Mutating a nanobody against a plant ubiquitin-like domain

The exposed face of a β-sheet poses an awkward chemical problem. A binder must cover shallow hydrophobic patches with closely fitting side chains while accommodating the charges around them. Here that surface belonged to a ubiquitin-like domain-containing protein from Nepetoideae, and the binder was a 126-residue nanobody. All structures and binding effects described here came from computation, not experiment.

Target sequence: MEGRATTSGKSRLDQPLQHKTVVAIKSQDGDTAYYRVEREKKIGVLLSIYCKGRNIKKSDVTFIHDGVRIQPTKTFIQLGIKDGDEIDAMVHQNGGGYLC

Starting nanobody: QVQLVESGGGLVQAGGSLRLSCAVSGRTLSDFNMGWFRQAPGKEREFVAGIGRSVRDTYVADSAKGRFTISRDNAKNSVYLQMDSLKPEDTALYYCAADRSKNLLSLIRGRGNFYWGQGTQVTVSS

Co-folded model of the target and the binder:
């Protein structure tokens, strides 16, 4: 599942406060999903969209940015996630197969 | 010397289909993430769809989601954009772009030193 596109019509790529942000979530098997996000929004919505799109439970996945576990109640701004950043999705393997 | 040549554009009625092709020469396609962009008169060039070196690594812009499909054929050194359910607002000059970064982020952001083709015109009449 792909994330929501958030555009304000005309991109202002030369302005320092553009809120048009693209992030990637990379799974441990190498698959990558890409999302356009609003930086002021809480990241938990994105993580839920990712999990639903891959048919996995959030409790079975740890999301990491820059070596730090992501708290879903934080915004992208609060987490320091910038345009073009990657988030790692680490699916827990607890002795059984699962679908990613 | 990398060259990208788009083809497959034309005039089509709304609801119709077109398949765009981008032939890459000078380098193997497997070296690149590939993308399609479009530009309508008076508008900024916008990202349409991208495919990474892995064929599973794809992204389609919301305006084309569910209607356009990007694919690659490394043996033919070509990338394709299948465009279905075409609308008049899809009318634009379509460009192929090649990017050597590690994933699609640069293409999706429209930011990077890309190789560009010359474009192929798609015109959708109502």
């Amino acid at each position: 599942m792909e994330g929501r596109a958030t555009t304000s019509g005309k991109s202002r790529l030369d302005q320092p406060l553009q809120h048009k942000t693209v992030v990637a979530i990379k799974s441990q098997d190498g698959d990558t999903a890409y999302y356009r996000v609003e930086r002021e929004k809480k990241i938990g919505v994105l993580l839920s969209i990712y999990c639903k799109g891959r048919n996995i439970k959030k409790s079975d996945v740890t999301f990491i940015h820059d070596g730090v576990r992501i708290q879903p109640t934080k915004t992208f701004i609060q987490l320091g996630i910038k345009d073009g950043d990657e988030i790692d999705a680490m699916v827990h393997q607890n002795g059984g197969g699962y679908l990613c | 010397q990398v060259q990208l040549v788009e083809s497959g554009g034309g005039l089509v009625q709304a609801g119709g289909s077109l398949r765009l092709s981008c032939a890459v020469s000078g380098r193997t396609l497997s070296d690149f993430n590939m993308g399609w962009f479009r530009q309508a008169p008076g508008k900024e060039r916008e990202f349409v769809a991208g495919i990474g070196r892995s064929v599973r690594d794809t992204y389609v812009a919301d305006s084309a989601k569910g209607r356009f499909t990007i694919s690659r054929d490394n043996a033919k050194n070509s990338v394709y954009l299948q465009m279905d359910s075409l609308k008049p607002e899809d009318t634009a000059l379509y460009y192929c772009a090649a990017d050597r970064s590690k994933n699609l982020l640069s293409l999706i952001r429209g930011r990077g030193n890309f190789y560009w083709g010359q474009g192929t015109q798609v015109t959708v009449s109502s």

Residues are numbered sequentially along each chain, not by an antibody scheme. In the starting model, Leu104, Leu105 and Ile108 of the nanobody's third binding loop, CDR3, gathered around target Tyr34, joined by Asp57 and Tyr59 of CDR2. Binder Lys102 and Arg109 formed salt bridges with target Glu86 and Asp83, respectively. Each mutant was a variant of the best design so far.

The first mutant changed arginine 56 to proline in CDR2, where the arginine only grazed target Asp29 and Asp31. Swapping in proline gave a weaker predicted binder, with no dependable bound structure. The old contacts seemed too slight to explain this, but proline restricts the backbone and may have distorted the loop.

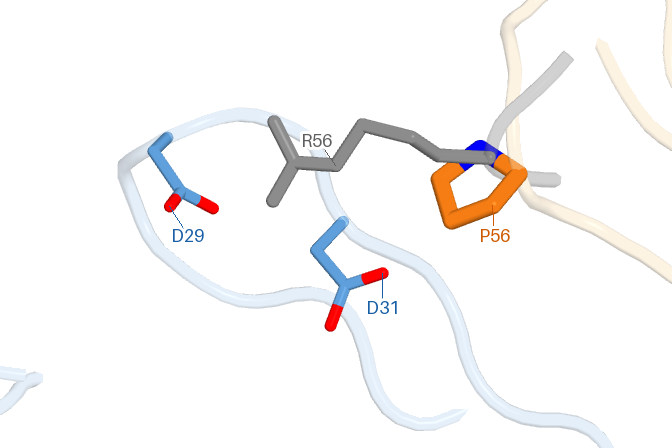
Arginine 56 to proline near target Asp29 and Asp31, with the old side chain gray, the new one orange and target residues blue. Here and below, any dashes link polar atoms that lie close in one sampled model; the discussion ignores those that don't recur across predictions.

Next came tyrosine 59 to lysine, replacing a ring that rested against target Tyr34. For this variant, predicted binding shrank sharply, and its placement was uncertain. A flexible, charged chain was probably a poor substitute for a broad aromatic surface.

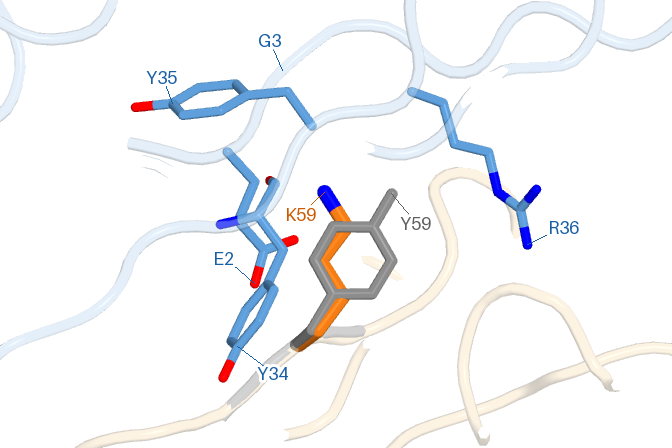
Tyrosine 59 to lysine, laid onto the earlier pose, with target Tyr34, Tyr35 and Arg36.

The mutation of isoleucine 108 to glutamate altered a residue that lay against target Val22 and Tyr34 and hydrogen-bonded through its backbone to target Arg36. Modelled recognition deteriorated greatly, and no reliable complex emerged. Burying a carboxylate on that hydrophobic patch would likely have cost it its water without adequate compensation.

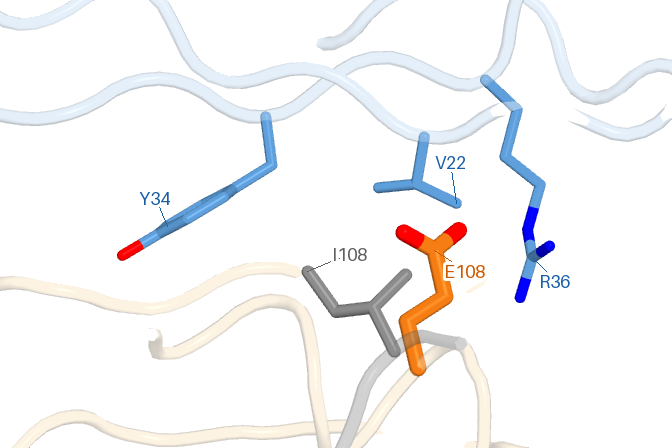
Isoleucine 108 to glutamate, laid onto the earlier pose, with target Val22, Tyr34 and Arg36.

Changing isoleucine 108 to valine removed one carbon from the same contact with target Val22 and Tyr34. The nanobody was expected to bind far less tightly, and could not be placed with confidence. Hydrophobicity alone was apparently insufficient, and the position seemed to need isoleucine's reach as well.

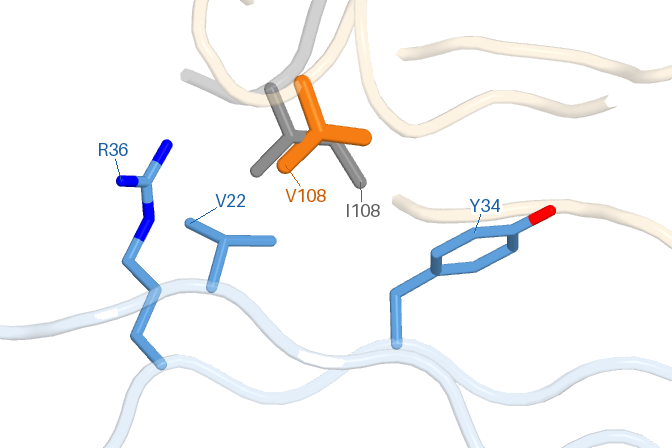
Isoleucine 108 to valine, with target Val22, Tyr34 and Arg36.

A double mutant combined aspartate 57 to serine with asparagine 103 to arginine. Both original residues touched target Tyr34, with the aspartate hydrogen-bonding to it and the asparagine to target Glu86. The computed call was much weaker binding than the best design so far, with no trustworthy geometry. Lost hydrogen bonds may have contributed, but neither mutation could be blamed individually.

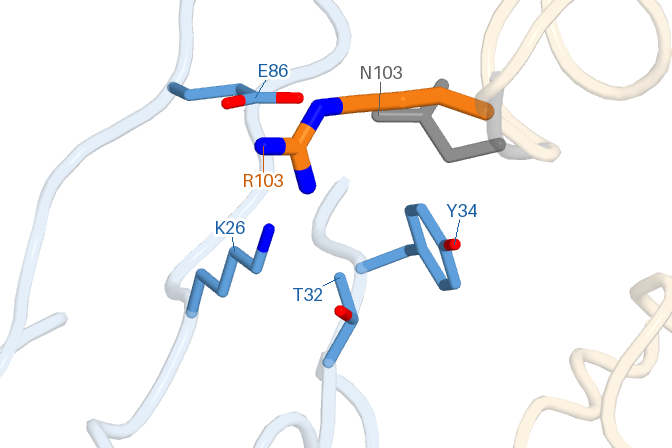
Asparagine 103 to arginine, laid onto the earlier pose, with target Lys26, Thr32, Tyr34 and Glu86.

Leucine 104 to phenylalanine enlarged a residue that pressed on target Tyr34 and held it with a backbone hydrogen bond. Predicted binding went down steeply. The new contacts were unresolved, though the rigid ring may not have fitted the space that leucine occupied.

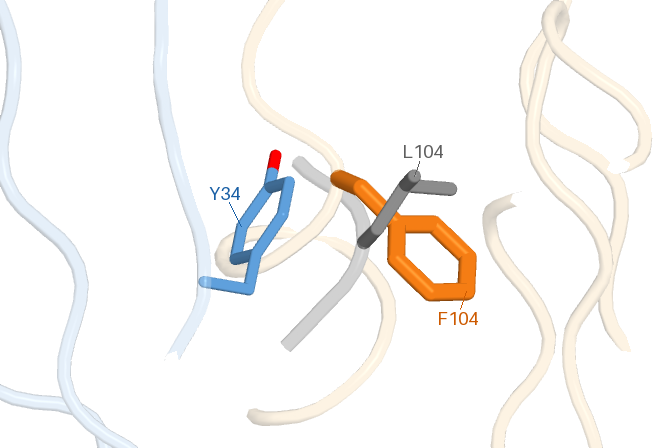
Leucine 104 to phenylalanine beside target Tyr34.

Leucine 104 to isoleucine kept the volume next to target Tyr34 but moved the side chain's branch toward the backbone. The swap left a far weaker predicted binder without a settled position on the target. Together, the two substitutions suggested that leucine's particular shape mattered.

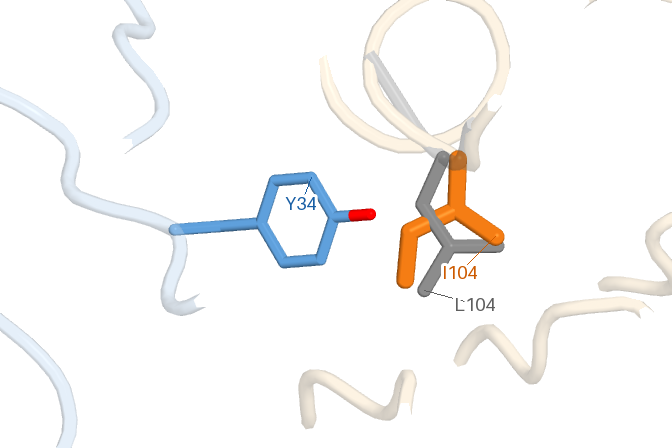
Leucine 104 to isoleucine, laid onto the earlier pose, beside target Tyr34.

Tyrosine 59 to histidine exchanged the ring lying on target Tyr34 for a smaller, more polar one. Computed binding strength fell, though less than with lysine, and the arrangement remained uncertain. Histidine perhaps preserved some of tyrosine's flat packing surface. The starting nanobody was still the best design so far.

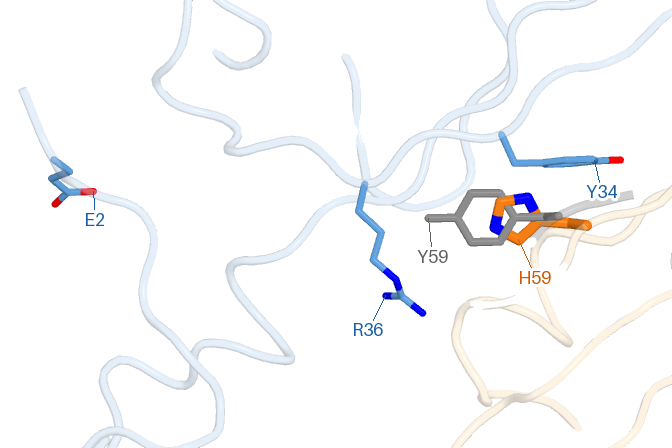
Tyrosine 59 to histidine, with target Glu2, Tyr34 and Arg36.

Arginine 100 to glutamate reversed the charge of a CDR3 residue that had no consistent target contact. Predicted recognition improved, and this mutant became the best design so far. Glu100 formed a salt bridge with target Lys10, which an arginine would presumably have repelled. The nanobody also shifted on the target: its framework Phe37 now met target Leu13, and the backbones of its Arg45 and Gly110 hydrogen-bonded to target Gln15. The benefit probably reflected this wider engagement as well as the new charge pair.

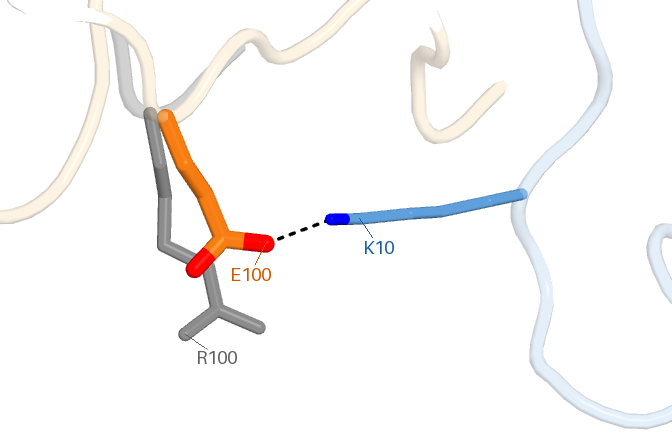
Arginine 100 to glutamate near target Lys10, with the old binder laid onto the new pose.

With Glu100 carried forward, the next mutation was aspartate 57 to tyrosine. In the shifted complex, the aspartate hydrogen-bonded to the backbone of target Thr32 while sitting near the like charge of target Asp31. The mutant was predicted to bind much less tightly, and yielded no credible structure. Any relief from repulsion was apparently outweighed, perhaps by added bulk or loss of the hydrogen bond.

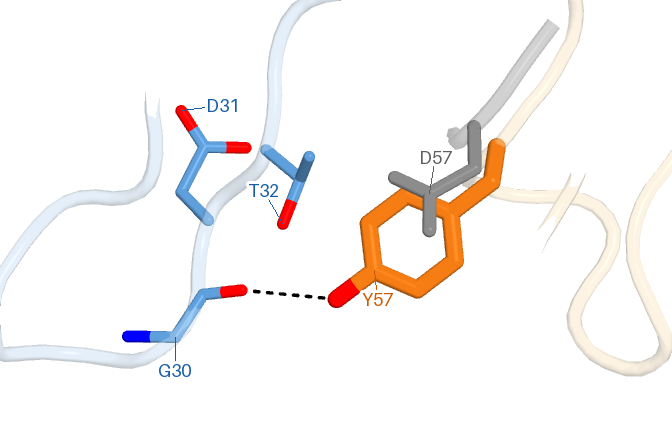
Aspartate 57 to tyrosine, with target Gly30, Asp31 and Thr32.

Serine 54 to arginine was then paired with asparagine 113 to aspartate. The serine had no regular partner, while the asparagine leaned on target Arg12. The computed verdict was improved binding, and both mutations were kept. Binder Arg54 lay over target Gly30 and Asp31, forming a salt bridge to Asp31 and a hydrogen bond to the backbone of target Asp29. Binder Asp57 gained packing against target Asp31 and Thr32, whereas the new Asp113 merely brushed target Lys10. An arginine plausibly suited this acidic turn, but the two mutations were not tested separately.

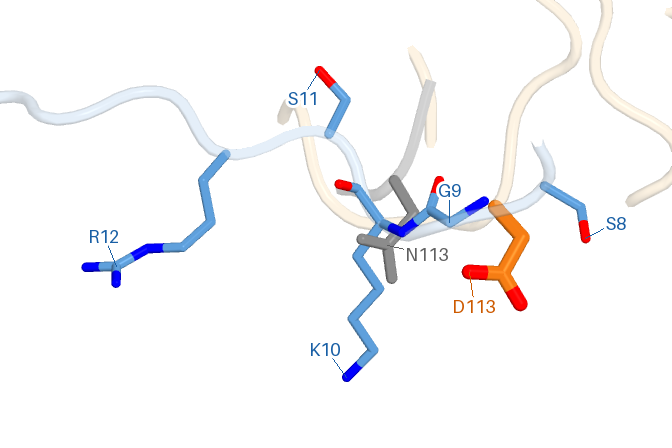
Asparagine 113 to aspartate, with the target stretch from Ser8 to Arg12.

Leucine 104 to isoleucine was tried again in this new background, where leucine still made its packing contact and backbone hydrogen bond with target Tyr34. Expected binding went down, less severely than before, and leucine stayed. Isoleucine retained both interactions, so the contacts did not explain the decline, although a subtly poorer fit would agree with the earlier results.

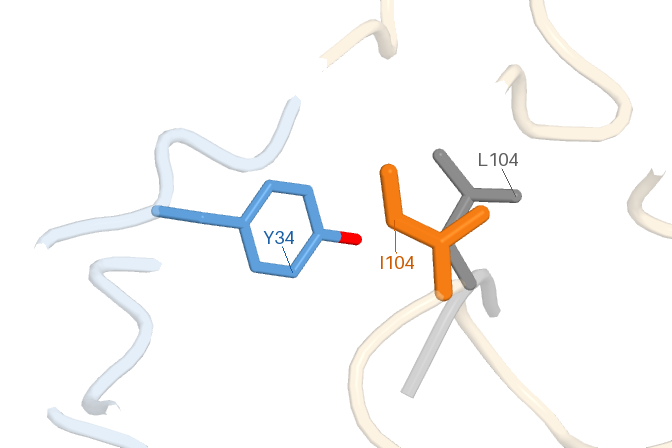
Leucine 104 to isoleucine beside target Tyr34.

Another mutant joined tyrosine 59 to phenylalanine with glycine 112 to proline. The tyrosine sat against target Tyr34, and the glycine lightly touched target Ser11. Swapping in the pair produced a far weaker predicted binder whose contacts could not be established. The missing hydroxyl, a stiffened CDR3 backbone or both could have been responsible.

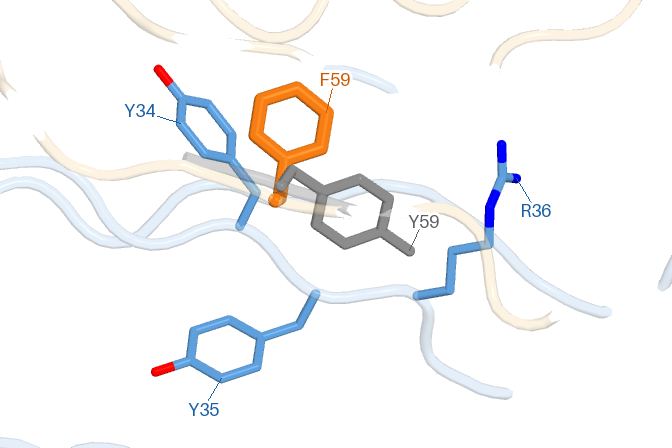
Tyrosine 59 to phenylalanine, laid onto the earlier pose, with target Tyr34, Tyr35 and Arg36.

Arginine 109 to lysine preserved the charge of a residue that formed a salt bridge with target Asp83 and lay across target Val22, Asp83 and Gly84. Modelled binding strength shrank, so arginine was retained. Lysine kept the bridge and the packing on Asp83 but no longer covered the other two residues, and binder Leu105 lost contact with target Ala24. Arginine's longer, broader side chain seemed to supply more than charge.

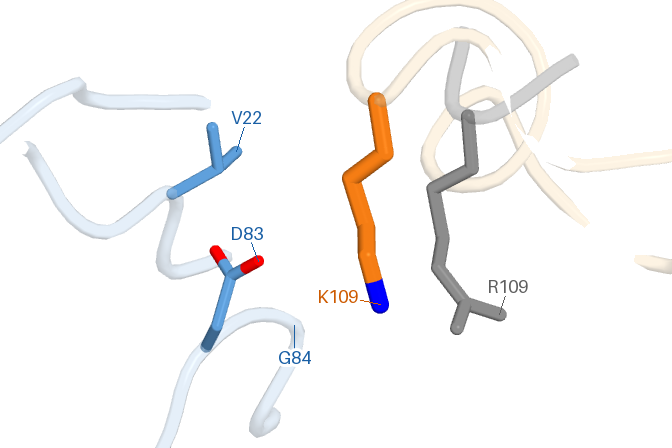
Arginine 109 to lysine, with target Val22, Asp83 and Gly84.

Leucine 105 to phenylalanine introduced a ring where leucine was touching target Ala24, Tyr34 and Gly84. With this change, predicted recognition improved, giving a new best design so far. Phe105 kept those partners and also reached target Val22 and Val23, probably covering the hydrophobic patch more completely. There were trades elsewhere. Binder Asp62 gained a salt bridge to target Arg36, but binder Lys102 lost its bridge to target Glu86, binder Ile108 its backbone hydrogen bond to target Arg36, and binder Arg109 its contact with target Val22.

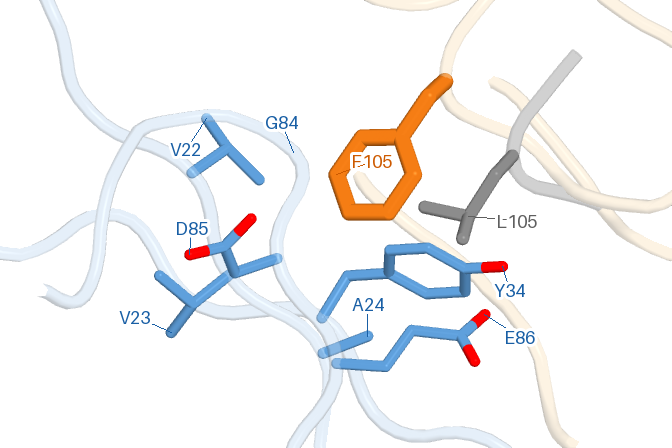
Leucine 105 to phenylalanine, with target Val22, Val23, Ala24, Tyr34 and Gly84.

Asparagine 33 to serine changed a CDR1 residue with no persistent contact across the interface. The resulting nanobody was expected to bind less tightly and was set aside. Serine found no steady partner either, yet binder Asn103 lost its hydrogen bond to target Glu86, while binder Glu100 gained packing on target Lys10. The effect was presumably indirect, perhaps through the positioning of CDR3.

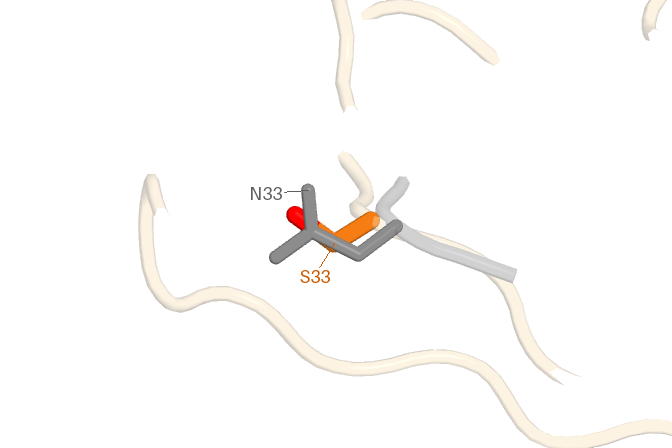
Asparagine 33 to serine, with no target residue close enough to be drawn.

Arginine 111 to tyrosine replaced a side chain that lay against target Asp14, formed a salt bridge with it and hydrogen-bonded to the backbone of target Gln15. The prediction was weaker binding than the best design so far. Tyrosine touched target Arg12 and Asp14 and hydrogen-bonded to the former, but this apparently did not repay the lost charge pair and backbone bond.

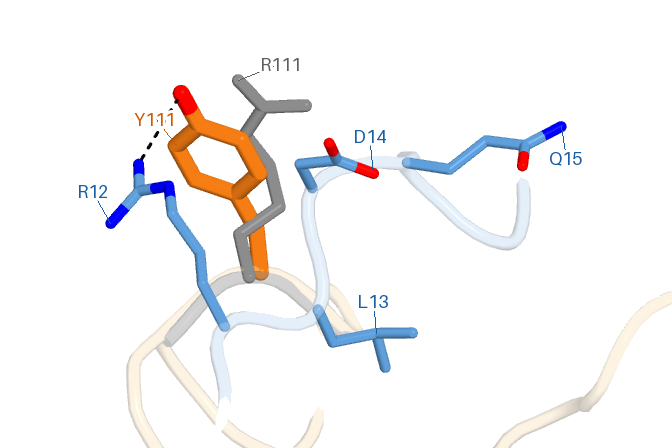
Arginine 111 to tyrosine, with target Arg12, Leu13, Asp14 and Gln15.

Aspartate 57 to threonine neutralized a residue that packed against target Asp31 and Thr32 and hydrogen-bonded to the latter's backbone. Computed binding went down sharply, and aspartate stayed. Threonine rested on target Tyr34 instead, and binder Arg54 lost both its packing and its salt bridge with target Asp31. Despite the neighboring negative charge, aspartate seemed to help hold CDR2 in place, consistent with the poor predictions for every mutant that replaced it.

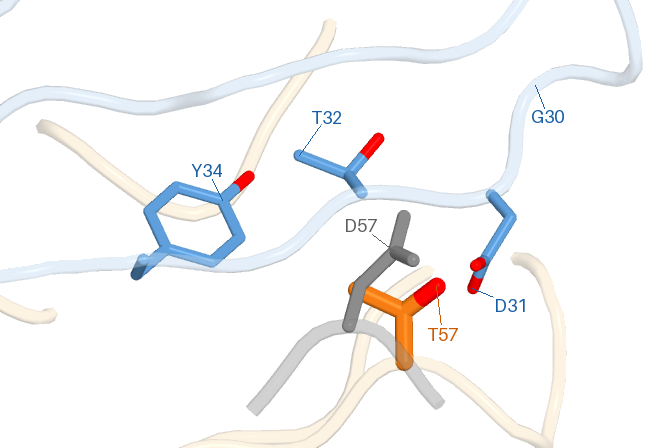
Aspartate 57 to threonine, with target Gly30, Asp31, Thr32 and Tyr34.

The best design overall carried serine 54 to arginine, arginine 100 to glutamate, leucine 105 to phenylalanine and asparagine 113 to aspartate. It was predicted to bind far better than the starting nanobody, through a confidently modelled interface.

Final nanobody: QVQLVESGGGLVQAGGSLRLSCAVSGRTLSDFNMGWFRQAPGKEREFVAGIGRRVRDTYVADSAKGRFTISRDNAKNSVYLQMDSLKPEDTALYYCAADESKNLFSLIRGRGDFYWGQGTQVTVSS

In this complex, binder Asp113 formed a salt bridge with target Arg12. Binder Gly110, Gly112 and Phe114 paired backbone to backbone with target Gln15, Leu13 and Ser11, respectively, much like adjacent β-strands, while binder Phe37, Phe114 and Trp116 clustered on target Leu13.

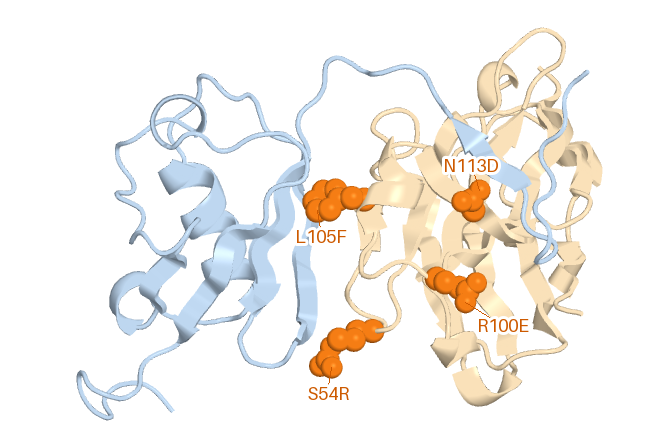
The whole final complex, with the target pale blue, the binder pale orange and side chains that differ from the start as orange spheres.

Against this target, the predictions favored closely fitted hydrophobic side chains around its Val22 and Tyr34: tyrosine at binder position 59, leucine at 104, phenylalanine at 105 and isoleucine at 108. Around that center they favored complementary charges, with binder Glu100 facing target Lys10, and binder Arg109 and Arg111 facing target Asp83 and Asp14. Binder Arg54 and Asp113, supported only as a pair, extended this pattern to target Asp31 and Arg12. The models also favored keeping binder Asp57, which bonded to the target backbone, and binder Asn33, despite its lack of direct contact. They argued against putting charge into the hydrophobic center, introducing proline at binder position 56, or assuming that similar side chains were interchangeable at binder positions 104, 108 and 109.